The target is a LURP-one-related family protein from Tissierellia, and the sequence shown may be one domain of it. The binder is a 70-residue minibinder.

Target sequence: MHNLYVKQKVFKITDHYEVLDYNQNAVYYVDQDFKIIGNTVNVTKADGSGNFVIDREIFTLMPRYNVKFSDGRSFVIKQNFTFFRKDIDVISDEYSLKLEGNFLDLNFSIYDSERLVGEISQEILAWGDTFVIRVIEPEYEEELLALLIAVDDIKDMQQH

Starting design: MELTEEERKFLESLKIYLDYMREYAKKKAEWMERLRNGGDEERERARREFVKWNRESYREHNRKLDEVEQ

Backbone model:
């Protein structure tokens, strides 16, 4: 178990920002590429060991994101169709992820077949307001970061 | 005038949603106050309590909506 940190003041405000460990060392670089059609977020592990890309699909009724990892894994993040039901689907052949909690406030837990694998929340730290990713199962670290980025994009579309 | 089944379900679902939002706002405000005023151990306890409540509240909200659709 370990934590990742994203300072709230840079999250989605800059084209380039860092994901930090407890000692404030960068462990991921996040780069947002604007395109005329759709948006792409590139996430690179600071040690060079891998990357992943989040592509928002265009022309969809509900927000839908394709996440593709450098090792060939992939999954889809999709908002379900009902306004009153709080539900996001993660579509994958490899795992059965569920988000539980008010994820539109960026406070939620992530389960794989009822096993808690991570938590995302806001914390007030000495160096500023921060989104904390608590990586409970280390093998899900990249998925948890991808979920934070995608769910925040969903939140922005719902609340703007 | 008498409501259709669909109109009744919509209004009941709207009430469930508004109740969920109101309760969430109240609990989050309480949680944030504990984060501002607490030492390290109280802040960690407050976080764990809020995470547990947040999950249970989310599940109950969806369960109530599922009952309306039945």
């Amino acid at each position: 178990m370990h934590n990742l940190y994203v300072k709230q003041k840079v999250f989605k405000i800059t084209d380039h920002y860092e994901v930090l460990d407890y000692n404030q060392n960068a462990v991921y670089y996040v780069d947002q590429d604007f395109k005329i059609i759709g948006n792409t977020v590139n996430v690179t592990k600071a040690d060079g060991s891998g990357n992943f890309v989040i592509d928002r699909e265009i022309f969809t009724l509900m927000p839908r994101y394709n996440v593709k990892f450098s090792d060939g894994r992939s999954f889809v993040i999709k908002q379900n169709f009902t306004f009153f039901r709080k539900d996001i689907d993660v579509i994958s052949d490899e795992y059965s992820l569920k988000l539980e909690g008010n994820f539109l406030d960026l406070n939620f837990s992530i389960y794989d077949s009822e096993r808690l694998v991570g938590e995302i929340s806001q914390e007030i730290l000495a160096w500023g307001d921060t989104f904390v990713i608590r990586v409970i199962e280390p093998e899900y670290e990249e998925e948890l970061l991808a979920l934070l980025i995608a769910v925040d994009d969903i939140k922005d579309m719902q609340q703007h | 005038m008498e409501l259709t089944e669909e109109e009744r379900k919509f209004l009941e679902s709207l009430k469930i949603y508004l109740d969920y939002m109101r309760e969430y706002a109240k609990k989050k405000a309480e949680w944030m106050e504990r984060l501002r005023n607490g030492g390290d151990e109280e802040r960690e306890r407050a976080r764990r309590e809020f995470v547990k409540w947040n999950r249970e509240s989310y599940r109950e909200h969806n369960r109530k909506l599922d009952e309306v659709e039945q």

The effects on binding described below are read from a computed score of the modelled interface, not from any experiment, and the structures are models too.

In the starting model, two binder helices lie against strands and loops of the target. Early in helix 1, F10, S13, L14 and Y17 gather around the target's F84. Further along, Y24 and K28 meet the target's D105, and M32 rests on I124. Helix 2 is more polar. Its R47 pairs with the target's E119, R55 and R59 with E100 and E114, and D66 with R85. Between these charges, N54 hydrogen-bonds to the backbone of the target's N102 and N107, while Y58 covers K86, E100, G101 and F103. The site thus offers a greasy patch at one end, acidic side chains and exposed backbone elsewhere.

Each variant below is compared with the current lead, which is the best design so far.

## L to Q at position 35

The first variant replaces L with Q at position 35, near the end of helix 1. In the starting design L35 has no steady contact with the target, though the strand carrying I124 runs close by.

The variant ranks better than the starting design and becomes the current lead. Q35 now hydrogen-bonds to the backbone of the target's I124. The likely reason is polarity: an amide side chain can satisfy exposed backbone, and leucine cannot.

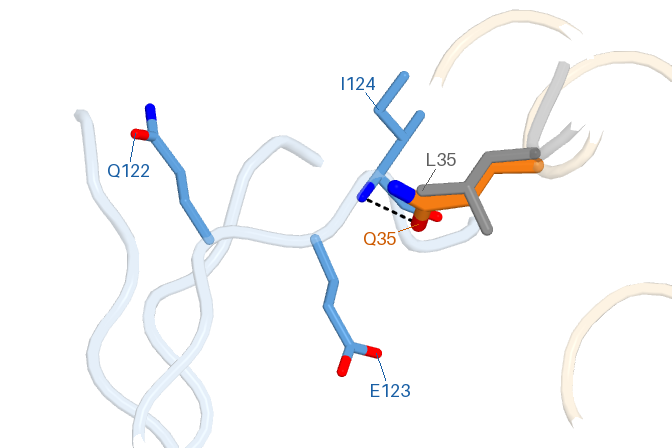
L to Q at position 35, with the old side chain in gray, the new one in orange and the target's Q122, E123 and I124 in blue. Each close-up shows one of several predicted models, with close polar atoms joined by dashes; the description keeps to bonds found in a majority of the models.

## W to Y at position 31

One turn back along helix 1, W31 packs on the target's N107 and E123. This variant puts Y there, a smaller aromatic residue with a hydroxyl group.

It outperforms the current lead in silico and takes its place. Y31 hydrogen-bonds to the backbone of Q122 on the target, and the neighbouring K28 and M32 also reach Q122. Some contacts go, including a hydrogen bond from Y24 to N107. Perhaps the smaller, more polar ring suits this strand better than tryptophan's bulk.

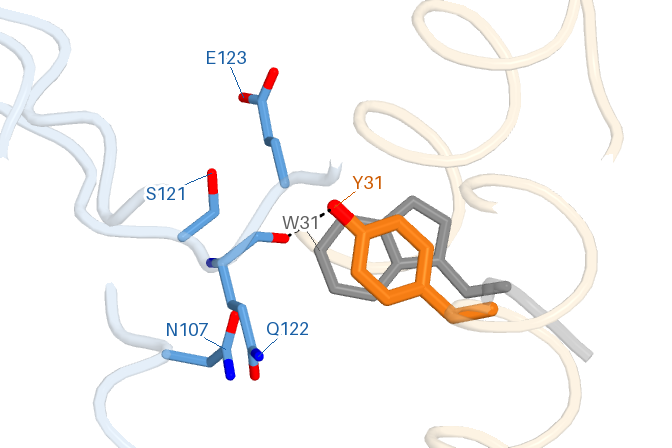
W to Y at position 31, beside the target's N107, S121, Q122 and E123.

## N to Y at position 54

N54 lies in the middle of helix 2, packed on the target's G101 and hydrogen-bonded to the backbone of N102 and N107. The replacement is Y, which is much larger.

Predicted binding is far weaker, and the lead stays as it was. Y54 is not short of contacts: it packs on G101, N107 and F108 and hydrogen-bonds to S109 and to the backbone of F108 and S109. The contact list therefore doesn't explain the drop. Tyrosine's size, in a spot that held a compact asparagine, is a possible cause.

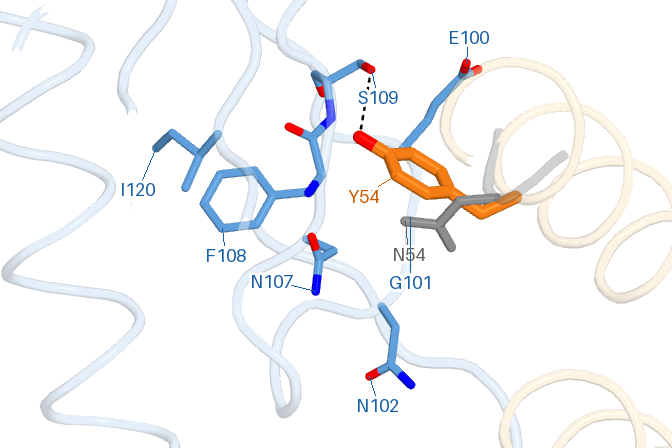
N to Y at position 54, with the target's E100, G101, N102, N107, F108, S109 and I120.

## Y to W at position 24, R to T at position 59

This variant has two replacements. Y24, on helix 1, packs on the target's N102 and D105 and hydrogen-bonds to D105. R59, on helix 2, packs on E100, forms a salt bridge with it and hydrogen-bonds to Y111. They become W and T.

The pair ranks far worse than the current lead, which is kept. The model places neither new side chain reliably, so their contacts can't be read. Threonine has no charge to offer E100, which may contribute, but the two effects can't be separated.

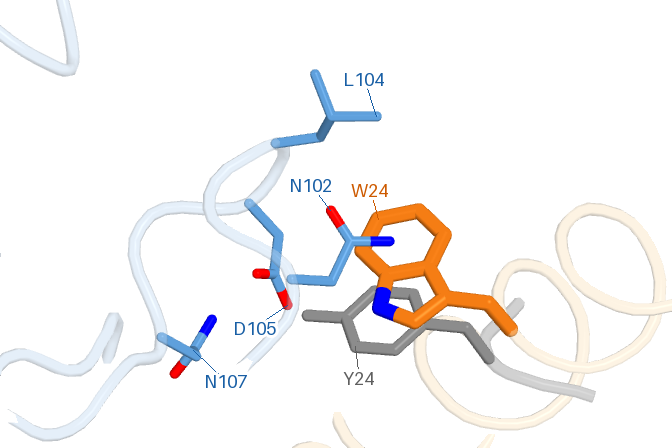
Y to W at position 24, near the target's N102, L104, D105 and N107.

## Y to Q at position 31, F to T at position 50

Here Y31, with its hydrogen bond to the backbone of the target's Q122, becomes Q. F50, on helix 2, packs on the target's N107 and becomes T.

The variant is predicted to bind much worse, so the lead is unchanged. Q31 makes only marginal contact with N107 and Q122, and T50 only grazes N107. Nearby, K28 and M32 lose Q122, and Q35 no longer packs on E123. Two aromatic rings are gone at once, a plausible reason for the loss, though neither can be blamed alone.

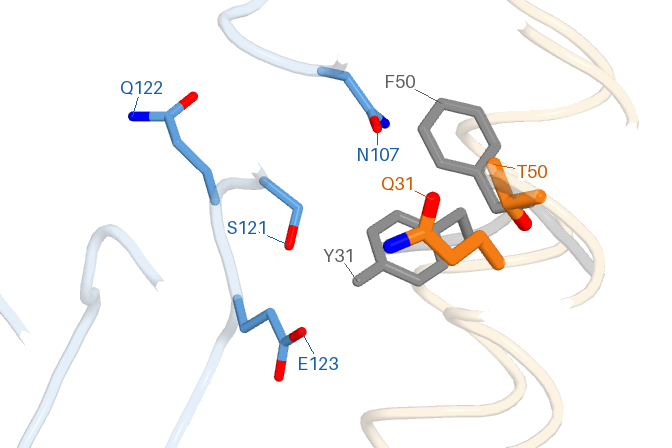
Y to Q at position 31 and F to T at position 50, with the target's N107, S121, Q122 and E123.

## R to G at position 55

In the current lead, R55 on helix 2 packs on the target's S109 and Y111 and hydrogen-bonds to Y111. Glycine removes the whole side chain.

Predicted binding barely moves, and the lead stays. G55 has no steady contact with the target, while R43 gains a hydrogen bond to the backbone of I124. The lost contacts would suggest a penalty, so they don't explain this result; perhaps this arginine adds little.

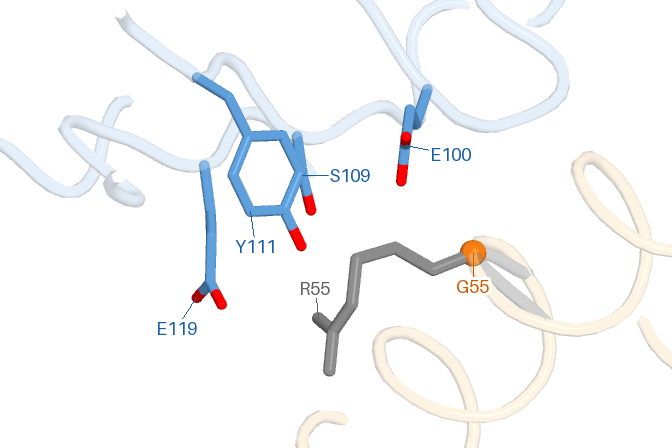
R to G at position 55, with the target's E100, S109, Y111 and E119.

## K to E at position 26, V to M at position 51

K26 on helix 1 has no steady target contact, and it becomes E. V51 on helix 2 packs on the target's E119, and it becomes M.

The variant outperforms the current lead in silico and replaces it, with both changes carried forward. E26 still touches nothing steadily. M51 reaches further than valine did, packing on N107, F108, E119 and S121. The longer hydrophobic side chain is the likelier source of the gain, but the two replacements were not tried apart.

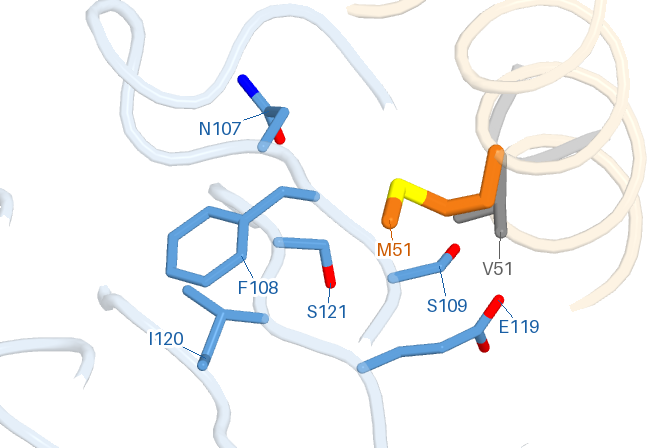
V to M at position 51, among the target's N107, F108, S109, E119, I120 and S121.

## Y to E at position 24, Q to N at position 35

Position 24 changes again, this time to E, which removes the ring that packs on the target's N102 and D105 and the hydrogen bond to D105. Alongside it, Q35, which packs on E123 and I124 and hydrogen-bonds to the backbone of I124, becomes the shorter N.

This variant ranks far worse, and the lead holds. N35 keeps its hydrogen bond and its packing on E123. E24 still packs on N102 but brings a negative charge close to D105, also negative. That repulsion is a likely part of the loss, though the change at 35 may share in it.

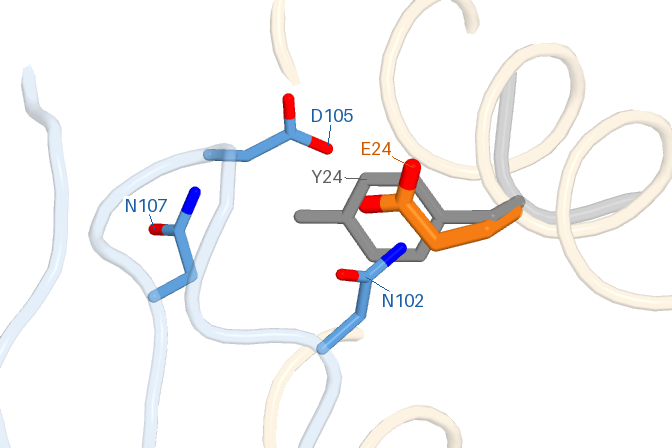
Y to E at position 24, near the target's N102, D105 and N107.

## F to L at position 10, L to M at position 14

Both positions face the greasy patch at the start of helix 1. F10 packs on the target's F83 and F84, and L14 on F84. They become L and M.

The variant performs on a par with the current lead, which stays. L10 and M14 both still pack on F84, although L10 loses F83. Exchanging one hydrophobic side chain for another probably preserves most of what this patch needs.

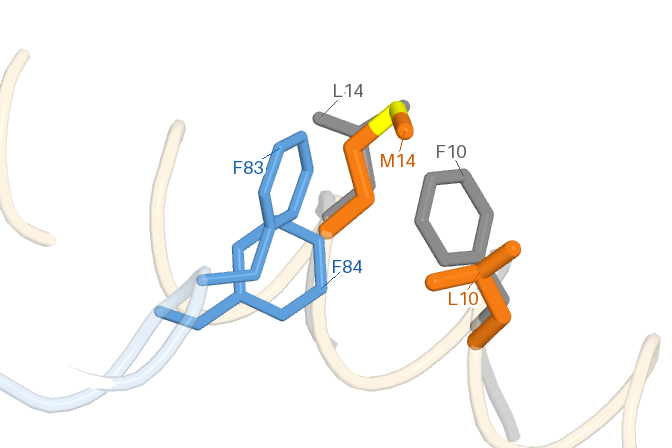
F to L at position 10 and L to M at position 14, against the target's F83 and F84.

## L to F at position 14, Q to S at position 35

Now L14, packed on the target's F84, becomes F. Q35, with its contacts to E123 and I124, becomes S, a much shorter polar residue.

There is no clear change in predicted binding, and the lead remains. F14 still packs on F84. S35 hardly reaches I124, and M32 loses Q122, but E44 gains a salt bridge with the target's R134. Gains may be offsetting losses here; the paired design can't show it.

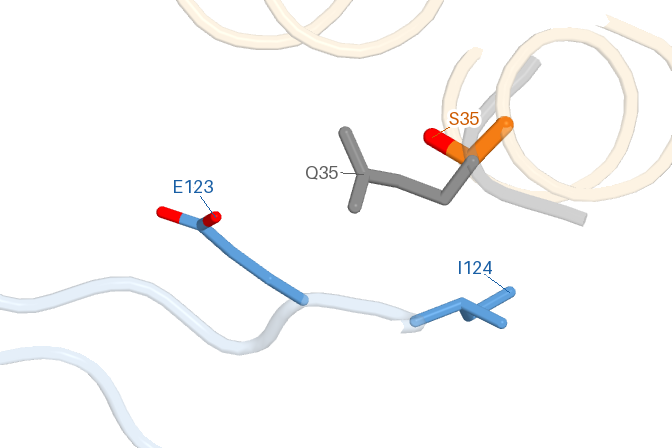
Q to S at position 35, with the target's E123 and I124.

## Y to K at position 58

Y58 sits on helix 2, packed on the target's E100, G101 and F103, with hydrogen bonds to D87 and to the backbone of K86. Lysine exchanges the ring for a flexible positive chain.

Predicted binding is weaker, and the lead is kept. K58 gains a salt bridge with D87 and a hydrogen bond to the backbone of R85, but it packs only on G101. The lost aromatic packing probably outweighs the new charge pairing.

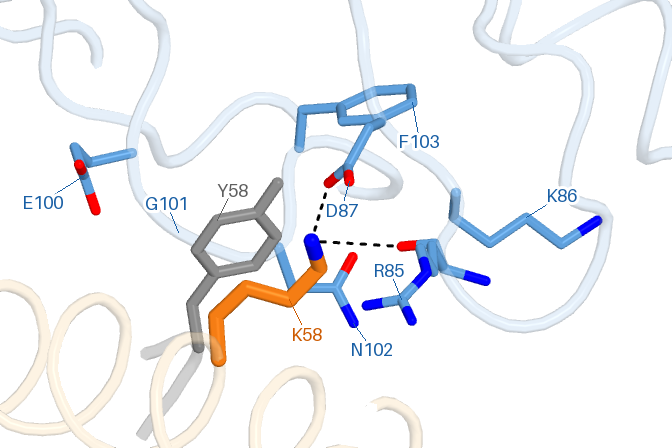
Y to K at position 58, with the target's R85, K86, D87, E100, G101, N102 and F103.

## Y to S at position 24, M to R at position 51

Y24, on the target's N102 and D105, becomes S. M51, which packs on N107, F108, E119 and S121, becomes R.

The variant underperforms the current lead by a wide margin in silico, and the lead stands. S24 keeps only a hydrogen bond to N102. R51 forms a salt bridge with E119 and packs on it, but leaves N107, F108 and S121. N54 also loses contact with G101 and N102. Lost packing at both positions is a reasonable explanation, with the shares unknown.

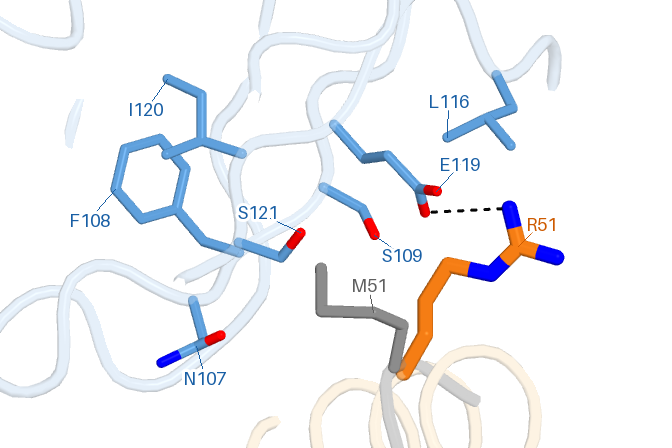
M to R at position 51, with the target's N107, F108, S109, L116, E119, I120 and S121.

## Q to K at position 35

Q35 packs on the target's E123 and I124 and hydrogen-bonds to the backbone of I124. Lysine is longer and positively charged, with acidic E123 close by.

Even so, the variant ranks worse, and the lead doesn't change. K35 does form a salt bridge with E123 and a hydrogen bond to the backbone of Q122. In exchange, K28, Y31 and M32 all lose their contacts with Q122. That disturbance may cost more than the new charge pair returns.

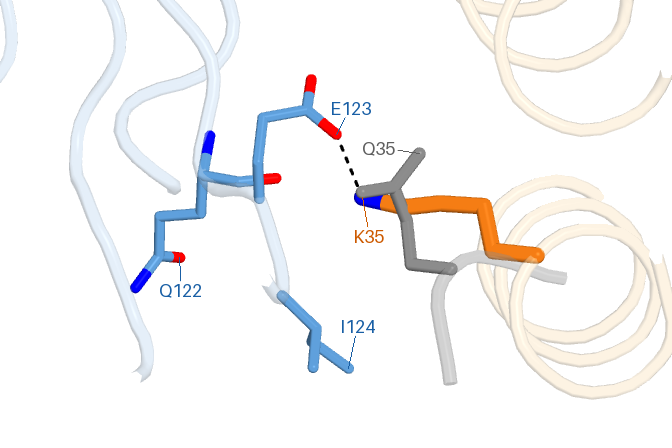
Q to K at position 35, with the target's Q122, E123 and I124.

## Y to L at position 20

Y20, on helix 1, makes only slight contact with the target's G101 and N102. The replacement, L, has neither ring nor hydroxyl.

The two designs are predicted to bind about equally well, so the lead stays. L20 has no steady target contact, and N62 stops packing on R85. With so little contact to begin with, there was probably little to lose.

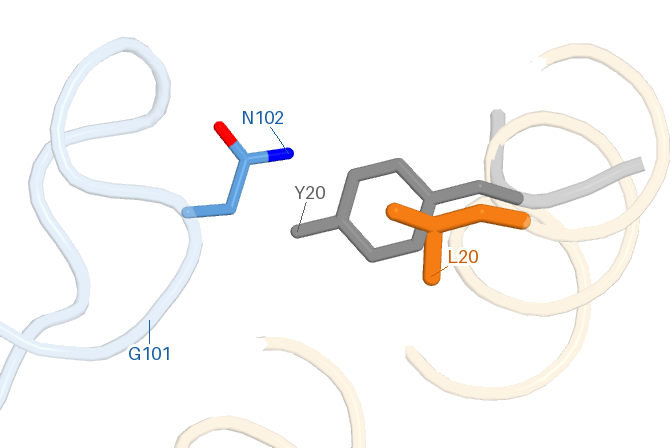
Y to L at position 20, near the target's G101 and N102.

## Q to Y at position 35

Position 35 now receives Y, a bulky aromatic residue, in place of the Q that contacts the target's E123 and I124.

The variant is predicted to bind worse than the current lead, which is retained. Y35 only skims E123, I124 and L125, and the hydrogen bond to the backbone of I124 is gone. K28, Y31 and M32 again lose Q122. The large ring probably fits poorly among these neighbours.

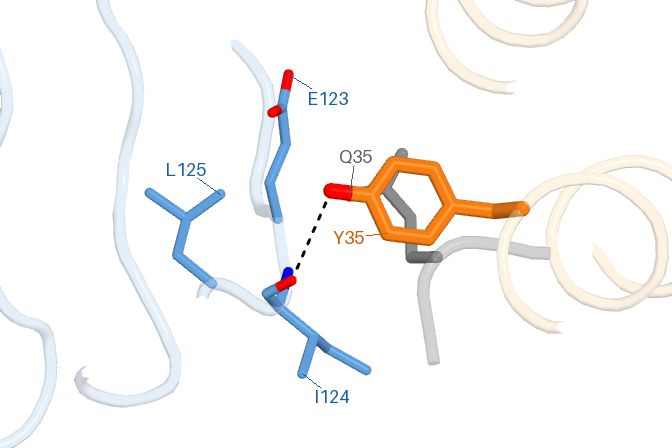
Q to Y at position 35, with the target's E123, I124 and L125.

## F to L at position 10, Y to M at position 17

This variant returns to the greasy patch. F10, on the target's F83 and F84, becomes L, and Y17, on F84, becomes M.

Predicted binding is essentially level with the lead, which stays in place. L10 packs on F84 alone, while M17 packs on both F83 and F84. The patch still has hydrophobic cover, which probably accounts for the even result.

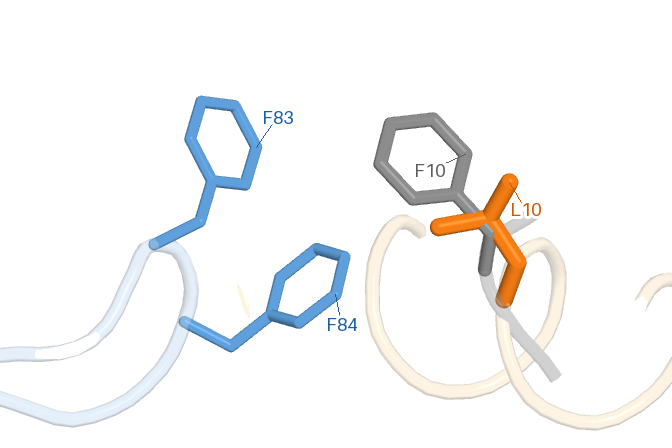
F to L at position 10, against the target's F83 and F84.

## Y to K at position 24

Y24 is replaced alone, by K. The tyrosine packs on the target's N102 and D105 and hydrogen-bonds to D105; lysine could pair with that acid.

The variant ranks far worse, and the lead is unchanged. K24 does form the salt bridge with D105, packs on N102 and hydrogen-bonds to its backbone. Y58 and R55 lose some packing elsewhere. Charge pairing evidently doesn't replace tyrosine in this model, perhaps because the aromatic ring is missing.

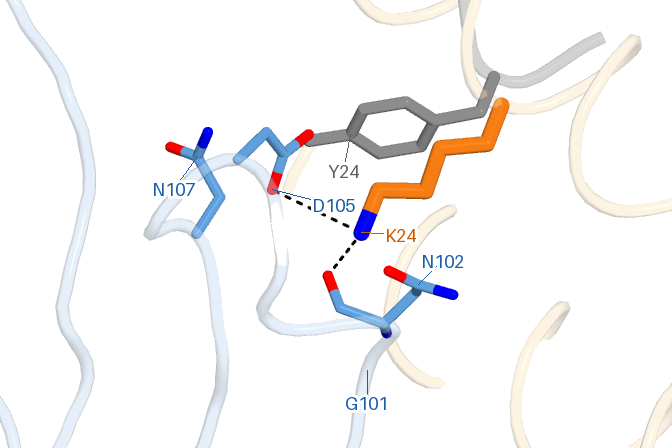
Y to K at position 24, with the target's G101, N102, D105 and N107.

## The best design and what the target wants

The best design overall is the lead set by the change of K to E at position 26 and V to M at position 51. It also carries Q35 and Y31, and it ranks far better than the starting design.

Final design: MELTEEERKFLESLKIYLDYMREYAEKKAEYMERQRNGGDEERERARREFMKWNRESYREHNRKLDEVEQ

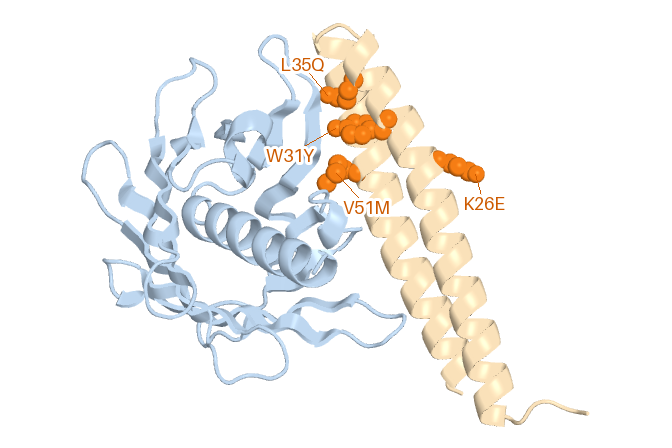
The whole final complex, with the target in pale blue, the binder in pale orange and the side chains that differ from the start as orange spheres.

The predictions favor a binder that matches each part of this surface in kind. Around the target's F83 and F84, positions 10, 14 and 17 need hydrophobic side chains, and the exact one seems to matter little, though these were only changed in pairs.

Position 24 is the most demanding. Every replacement there ranks far worse, and K does so on its own. Tyrosine combines a ring with a hydroxyl; W, E, S and K each lack at least one of these. Position 58 also favors tyrosine over lysine, and position 54 a compact asparagine over a large ring.

Beside the target's strand from Q122 to I124, the predictions favor Y at 31 and a mid-sized polar Q at 35. L, K and Y all rank worse than Q at 35, while S holds level when paired with a change at 14. At 51, a long hydrophobic M looks useful, but its gain came together with the change at 26.

Positions 20 and 55 appear tolerant. The main things to avoid are swapping a well-packed aromatic for a charge, and crowding a small polar site with a bulky ring. A new salt bridge or a longer list of contacts is not, by itself, a sign of stronger predicted binding.